Editing a minibinder against a Chloroflexota cyclase

The starting design is a helical minibinder of 91 residues. Its target is a cyclase from Chloroflexota, possibly just one domain of that protein.

Target sequence: MPYVLTQFSVKNFSQWKVVFDEFVPIRRHYSSKGARAFCVSNNPESVVVLTEFEDLERAIEMYASKDFKDAIQRAGVIGAPVVTLLKEVDRLSA

Starting design: SQEKEDDLEEKMQAVQLYLEFLALGGDDEFIQSLLAVMFKKMKDAGKLEELLNKIIAHQDVVGDVYKKAKDAGKDDPDEVADAIIEAIKKQ

Computed backbone of the complex, before any changes:
Amino acid sequence: MPYVLTQFSVKNFSQWKVVFDEFVPIRRHYSSKGARAFCVSNNPESVVVLTEFEDLERAIEMYASKDFKDAIQRAGVIGAPVVTLLKEVDRLSA
Amino acid sequence: SQEKEDDLEEKMQAVQLYLEFLALGGDDEFIQSLLAVMFKKMKDAGKLEELLNKIIAHQDVVGDVYKKAKDAGKDDPDEVADAIIEAIKKQ
Repeated sequence: MPYVLTQFSVKNFSQWKVVFDEFVPIRRHYSSKGARAFCVSNNPESVVVLTEFEDLERAIEMYASKDFKDAIQRAGVIGAPVVTLLKEVDRLSA
Repeated sequence: SQEKEDDLEEKMQAVQLYLEFLALGGDDEFIQSLLAVMFKKMKDAGKLEELLNKIIAHQDVVGDVYKKAKDAGKDDPDEVADAIIEAIKKQ
């Protein structure tokens, strides 16, 4: 299962979180099966999102889309997110 | 396959650069033209992977060249692409 990691800073965590939640149907349209959101433990404006996609080409289309550009602006994302393609190489219980 | 995985990495790196240039200011059409020219020049030189990796690793240098060109009113993607590639070769 392909994953995409995005790392970015936001002006306001609560503002970003509203937009992140609203983006569910758009992520699904681009083949996402879900997303996990994290922040740096003592810095909620430093955000990390791990998004699962069925189709990595569709994921790339999402990150290049007008919908995504509009979302990061509305969310108060500072600068550009760092986007990294990930391949799951293992998953262990401990 | 490895060829398909390399192609997808290249496409995502292009998206990353697009988002970086957009954040620095510029219109969509110019940025898309700039990226197309940059990738073509690097491919034609046979150094796409080498130069693209340097671009990603030194985004501050790339961003500075882009912003200086934009502030100077440069509107030729070919000229700006040459400036960026020349600067990154020094890294």

The binder lays its first helix across the target. Binder Leu8, Lys11, Met12, Val15 and Leu19 cover a largely hydrophobic patch that includes target Leu56, Ile60, Tyr63, Phe68, Val83 and Leu85. Around it, binder Lys4, Glu5 and Asp28 form salt bridges with target Glu57, Lys87 and Lys69, respectively.

All structures and binding outcomes here are computed predictions, with no measurements behind them. Each trial edits the parent, meaning the best design so far, and is compared with it.

Trial 1. Binder Ala83, in the fifth helix, makes no lasting contact with the target. Does p.Ala83Lys leave binding unchanged? Result: Yes, predicted binding is about the same, and the parent stays. The lysine is also clear of the target, which probably explains the indifference, though binder Met12 loses touch with target Val4.

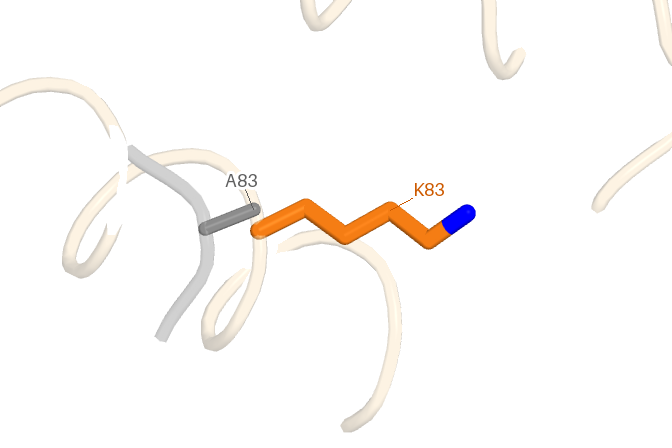
The p.Ala83Lys site, with no target residue near enough to draw; close-ups show old side chains in gray, new ones in orange and target residues in blue. Throughout, dashed lines are the polar contacts of just the one model drawn; the text follows the consensus of the predictions, so the two can differ.

Trial 2. Binder Leu22 rests against target Lys69. How does p.Leu22Met change affinity? Result: It probably leaves it unchanged, so the parent stays. Methionine only grazes Lys69, and binder Tyr18 and Asp28 lose their hold on that lysine. These particular contacts seem dispensable in the model.

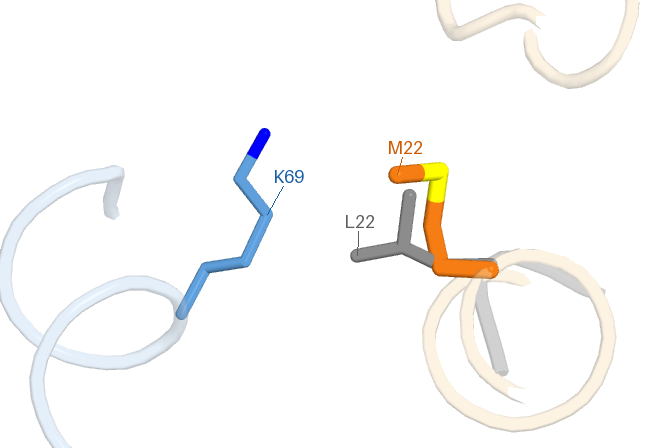
The p.Leu22Met edit beside target Lys69.

Trial 3. Binder Glu5 pairs with target Lys87, while binder Leu8 sits against target Leu56, Glu57 and Ile60. Is binding better or worse with p.Glu5Gly and p.Leu8Phe? Result: Worse, by prediction, and both are dropped. Phenylalanine keeps leucine's partners, and binder Gln16 and Leu19 gain contact with target Pro81, but the salt bridge is gone. Glycine also destabilizes helices, making it a plausible but unproven culprit.

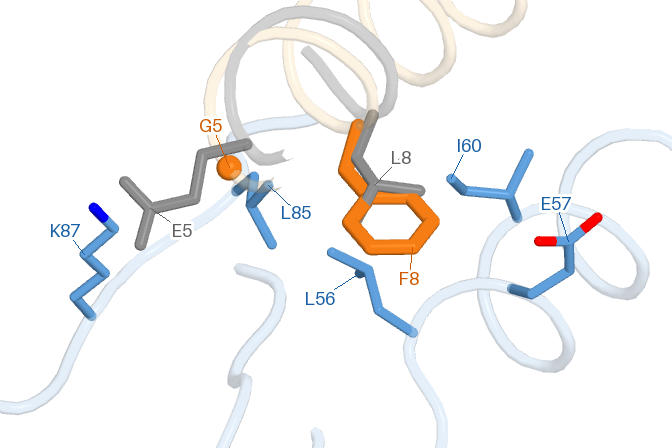
The p.Glu5Gly and p.Leu8Phe edits with target Leu56, Glu57, Ile60, Leu85 and Lys87.

Trial 4. Binder Tyr18 leans on and hydrogen-bonds to target Lys69, and binder Leu19 meets target Phe68. Do p.Tyr18Trp and p.Leu19Phe leave binding unchanged? Result: No, predicted binding goes down, and neither is kept. Tryptophan touches target Ala64 and Lys69 without the hydrogen bond. Phenylalanine reaches target Tyr63, Phe68, Ala80, Pro81 and Val83, while binder Met12 loses target Val4 and Tyr63. The larger rings may disturb how the helix sits, despite their wider reach.

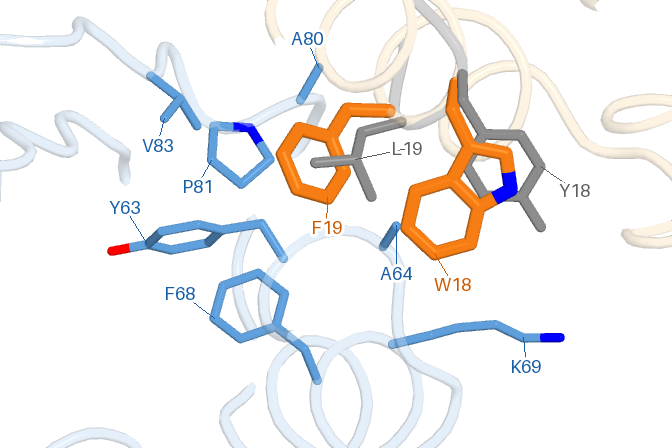
The p.Tyr18Trp and p.Leu19Phe edits among target Tyr63, Ala64, Phe68, Lys69, Ala80, Pro81 and Val83.

Trial 5. Binder Phe21 and Phe39, in the first and second helices, have no stable target partners. How do p.Phe21Lys and p.Phe39Lys change affinity? Result: They probably lower it sharply, and both are discarded. The variant cannot be placed on the target reliably. One or both rings may support the binder's own core, where a charge would be costly.

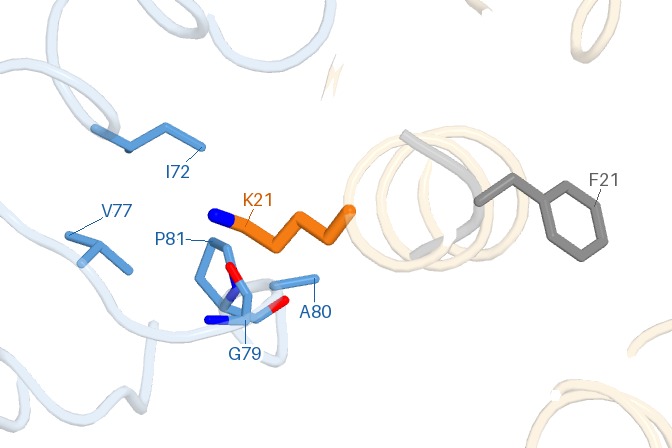
The p.Phe21Lys edit, overlaid on the parent's pose, near target Ile72, Val77, Gly79, Ala80 and Pro81.

Trial 6. Binder Met12 nestles among target Val4, Ile60, Tyr63, Val83 and Leu85, and binder Tyr18 holds target Lys69. With p.Met12Tyr and p.Tyr18Asp, does the design bind better or worse than the parent? Result: Worse in the model, so the parent stands. The binder adopts a different pose, with Tyr12 off the target and Asp18 just brushing target Val83. A rigid, polar-tipped ring may not fit where flexible methionine did, though neither edit is tested alone.

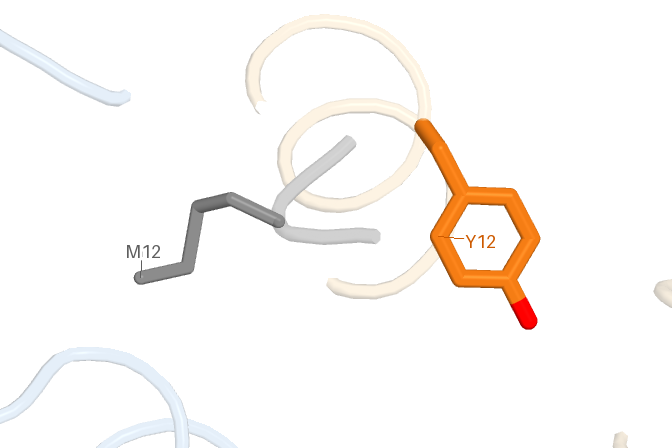
The p.Met12Tyr site, with the parent overlaid on the variant's pose and no target residue near enough to draw.

Trial 7. Binder Leu8 lies against target Leu56, Glu57 and Ile60. Does p.Leu8Val leave binding unchanged? Result: No, computed binding goes down, and leucine stays. Valine has the same partners, while binder Gln16 gains a hydrogen bond to the backbone of target Pro81 and binder Met12 loses target Val4. Being shorter and beta-branched, valine probably fills the space less well and suits the helix less.

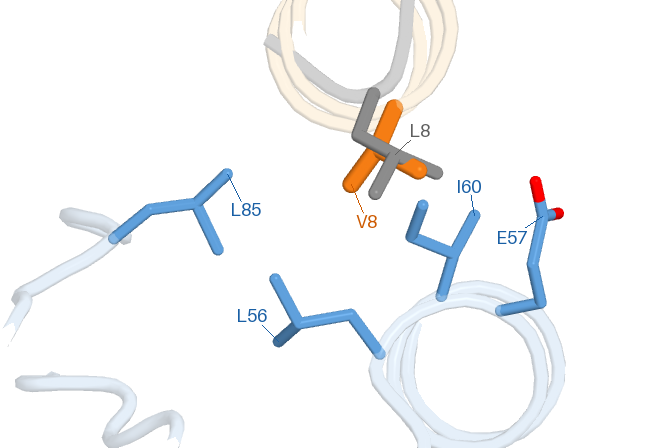
The p.Leu8Val edit with target Leu56, Glu57, Ile60 and Leu85.

Trial 8. Binder Gln16 hydrogen-bonds to the backbone of target Val83, and binder Glu20 skims target Ala80. How do p.Gln16Gly and p.Glu20Gly change affinity? Result: They probably lower it greatly, and neither is retained. The glycines make only glancing contacts, the hydrogen bond disappears, and binder Met12 loses target Leu85. Glycines a turn apart are also likely to loosen the binding helix.

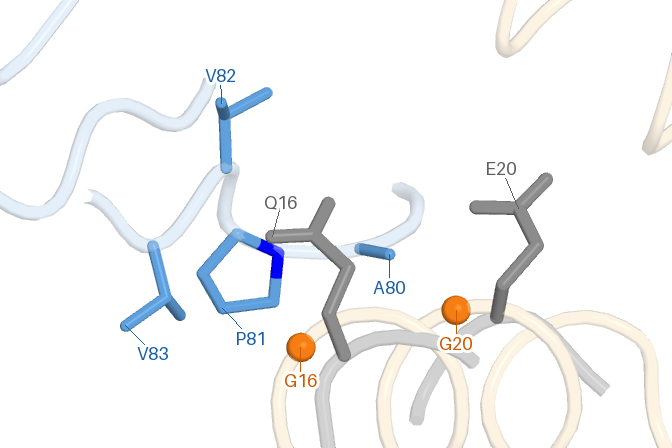
The p.Gln16Gly and p.Glu20Gly edits beside target Ala80, Pro81, Val82 and Val83.

Trial 9. Binder Ile56, in the third helix, does not engage the target. Is binding better or worse with p.Ile56Arg? Result: Better, by prediction, and this variant becomes the parent. Arginine stays off the target too. Binder Gln16 gains the hydrogen bond to target Pro81 and binder Met12 loses target Val4, but both shifts also occur with p.Leu8Val, so the contacts do not explain the gain.

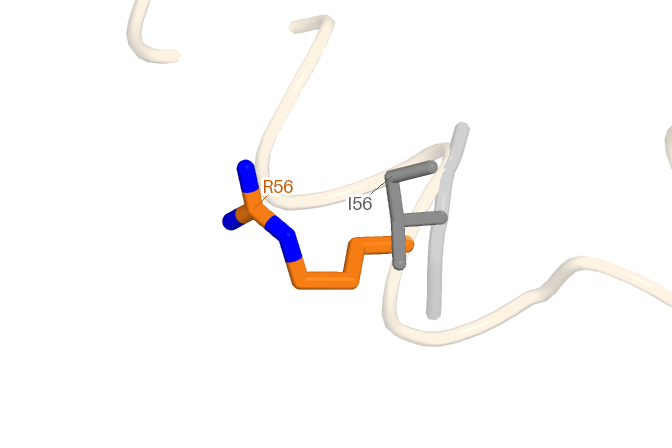
The p.Ile56Arg site, with no target residue near enough to draw.

Trial 10. In this parent, binder Met12 contacts target Ile60, Tyr63, Val83 and Leu85, and binder Glu20 rests on target Ala80. Do p.Met12Phe and p.Glu20Leu leave binding unchanged? Result: No, modelled binding goes down, and both are dropped. Leu20 keeps the Ala80 contact. Phenylalanine trades target Tyr63 for Val4 and Leu56, while binder Leu8 loses target Ile60 and binder Val15 loses target Ala64. The ring may wedge its neighbors away, though the loss of glutamate could also matter.

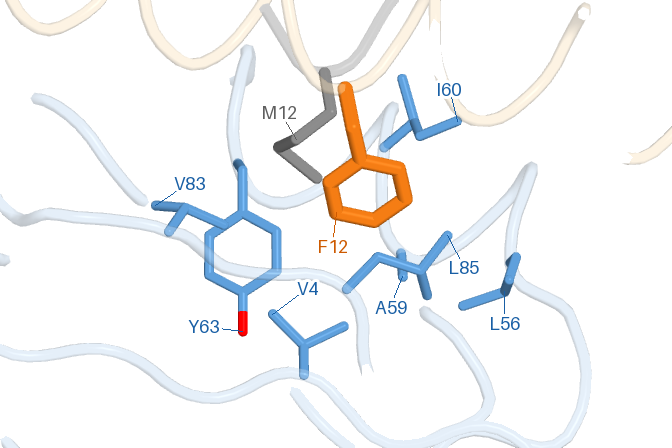
The p.Met12Phe edit among target Val4, Leu56, Ile60, Tyr63, Val83 and Leu85.

Trial 11. Binder Leu8 touches target Leu56, Glu57 and Ile60, and binder Tyr18 hydrogen-bonds to target Lys69. How do p.Leu8Tyr and p.Tyr18Asp change affinity? Result: They probably raise it, and both join Arg56 in the new parent. Tyr8 covers the same target residues, Asp18 forms a salt bridge with Lys69, and binder Asp7 no longer sits near the like charge of target Glu57. Broader packing and better charge matching could both contribute. Asp18 also appears in trial 6, so its value seems to depend on the accompanying residues and the pose.

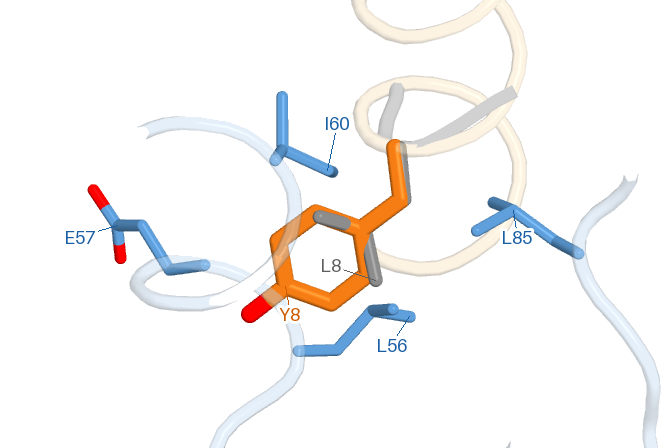
The p.Leu8Tyr edit with target Leu56, Glu57, Ile60 and Leu85.

Trial 12. Binder Glu20 lies against Ala80 in a target loop. With p.Glu20Thr, does the design bind better or worse than the parent? Result: Much worse, by prediction, so glutamate stays. Threonine hardly reaches Ala80, although binder Leu22 picks up target Gln73. Glutamate's length, charge and helix preference may all count here. The glycine and leucine variants also fare worse in the model, though each carries another edit.

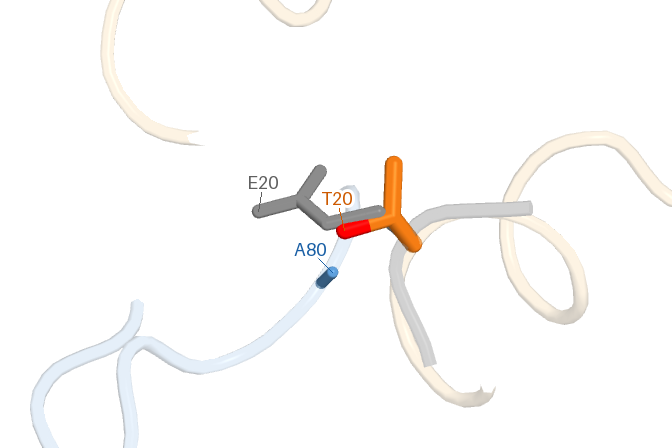
The p.Glu20Thr edit beside target Ala80.

Trial 13. Binder Gln13 is on the binding helix but has no regular target partner. Does p.Gln13Leu leave binding unchanged? Result: Yes, predicted binding is about level, and the parent stays. Leucine finds no partner either, and both residues suit a helix, so there is probably little to gain or lose.

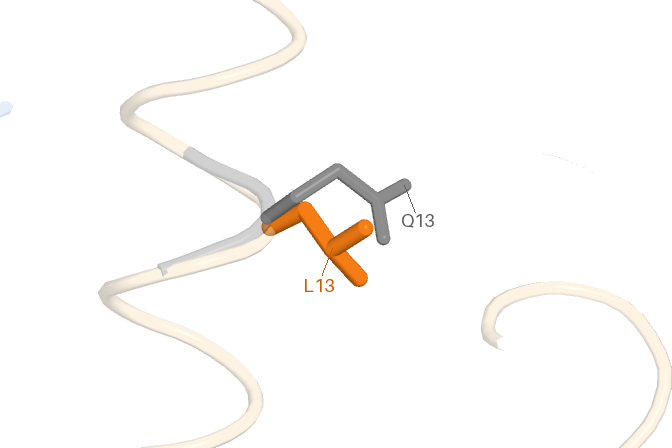
The p.Gln13Leu site, with no target residue near enough to draw.

Trial 14. Binder Met38 and Leu51, in the second and third helices, lie outside the interface. How do p.Met38Leu and p.Leu51Asn change affinity? Result: They probably leave it unchanged, and neither is carried forward. Both new side chains remain off the target, and the modelled fold appears to tolerate the pair.

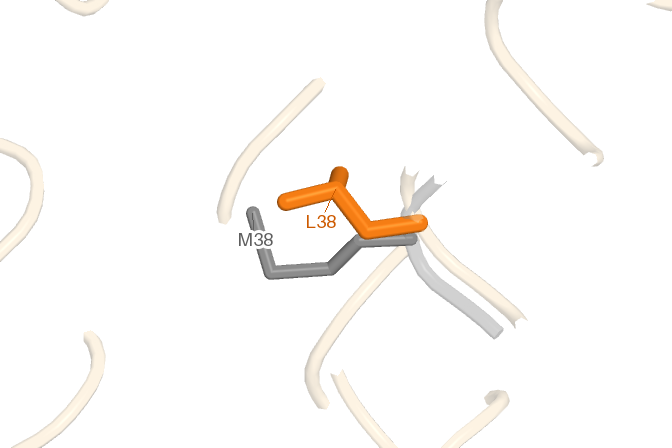
The p.Met38Leu site, with no target residue near enough to draw.

Trial 15. Binder Glu5 pairs with target Lys87, and binder Glu9 brushes target Leu85. Is binding better or worse with p.Glu5Ala and p.Glu9Pro? Result: Worse in the model, and both are discarded. Alanine cannot make the salt bridge, proline still only brushes Leu85, and binder Met12 loses target Ile60. Proline interrupts a helix's backbone hydrogen bonding, so either edit could be responsible.

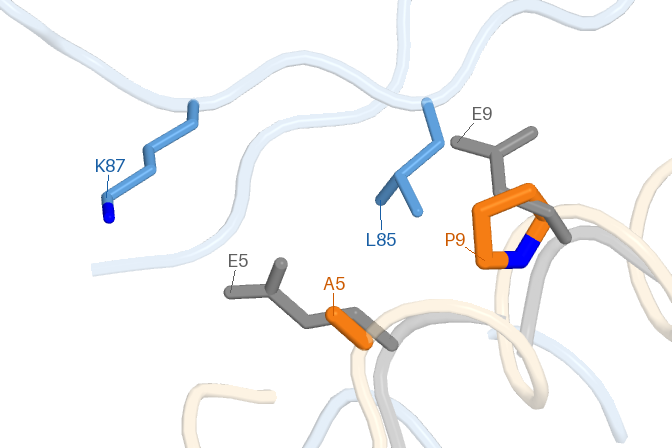
The p.Glu5Ala and p.Glu9Pro edits near target Leu85 and Lys87.

Trial 16. Binder Glu5 offers its negative charge to target Lys87. Does p.Glu5Asp leave binding unchanged? Result: Yes, computed binding is about equal, and the parent stays. Aspartate preserves the salt bridge. Together with the glycine and alanine variants, this suggests that charge matters more here than exact length.

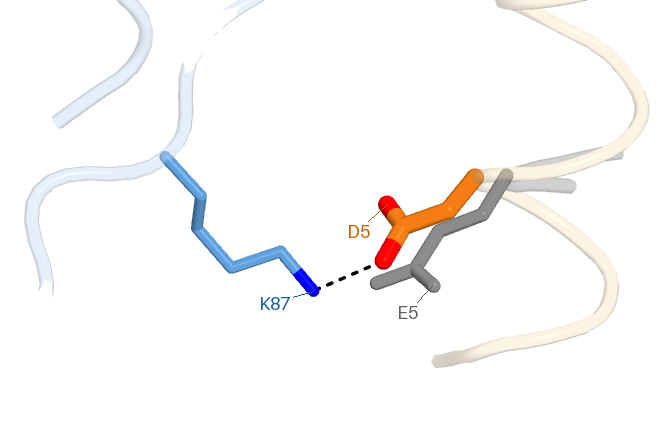
The p.Glu5Asp edit beside target Lys87.

The best design overall comes from trial 11 and carries p.Leu8Tyr, p.Tyr18Asp and p.Ile56Arg. It is predicted to bind far better than the starting design, with a confidently modelled interface.

Final design: SQEKEDDYEEKMQAVQLDLEFLALGGDDEFIQSLLAVMFKKMKDAGKLEELLNKIRAHQDVVGDVYKKAKDAGKDDPDEVADAIIEAIKKQ

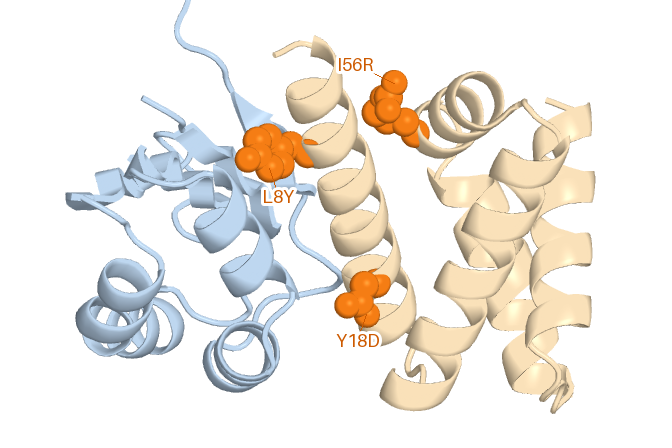
The final complex, with the target in pale blue, the binder in pale orange and side chains that differ from the start as orange spheres.

What does this target want? The predictions favor an intact helix with a hydrophobic middle. Binder Met12 fits target Ile60, Val83 and Leu85, with binder Val15 against target Tyr63 and Ala64, and binder Leu19 against target Phe68, Lys69 and Pro81. Binder position 8, facing target Leu56, Glu57 and Ile60, favors leucine over valine and accepts tyrosine when paired with Asp18.

Around that middle, the predictions favor acidic binder residues at positions 5 and 18 for target Lys87 and Lys69, Gln16 for the backbone of target Pro81 and Val83, and Glu20 against target Ala80. Away from the interface, they favor binder Arg56, for reasons that remain unclear.

The clearest binder substitutions to avoid are threonine at 20 and valine at 8, each tested alone. Evidence from paired edits also argues against aromatic rings at 12, enlarging 18 and 19 together, glycine or proline in the binding helix, and replacing both Phe21 and Phe39 with lysine.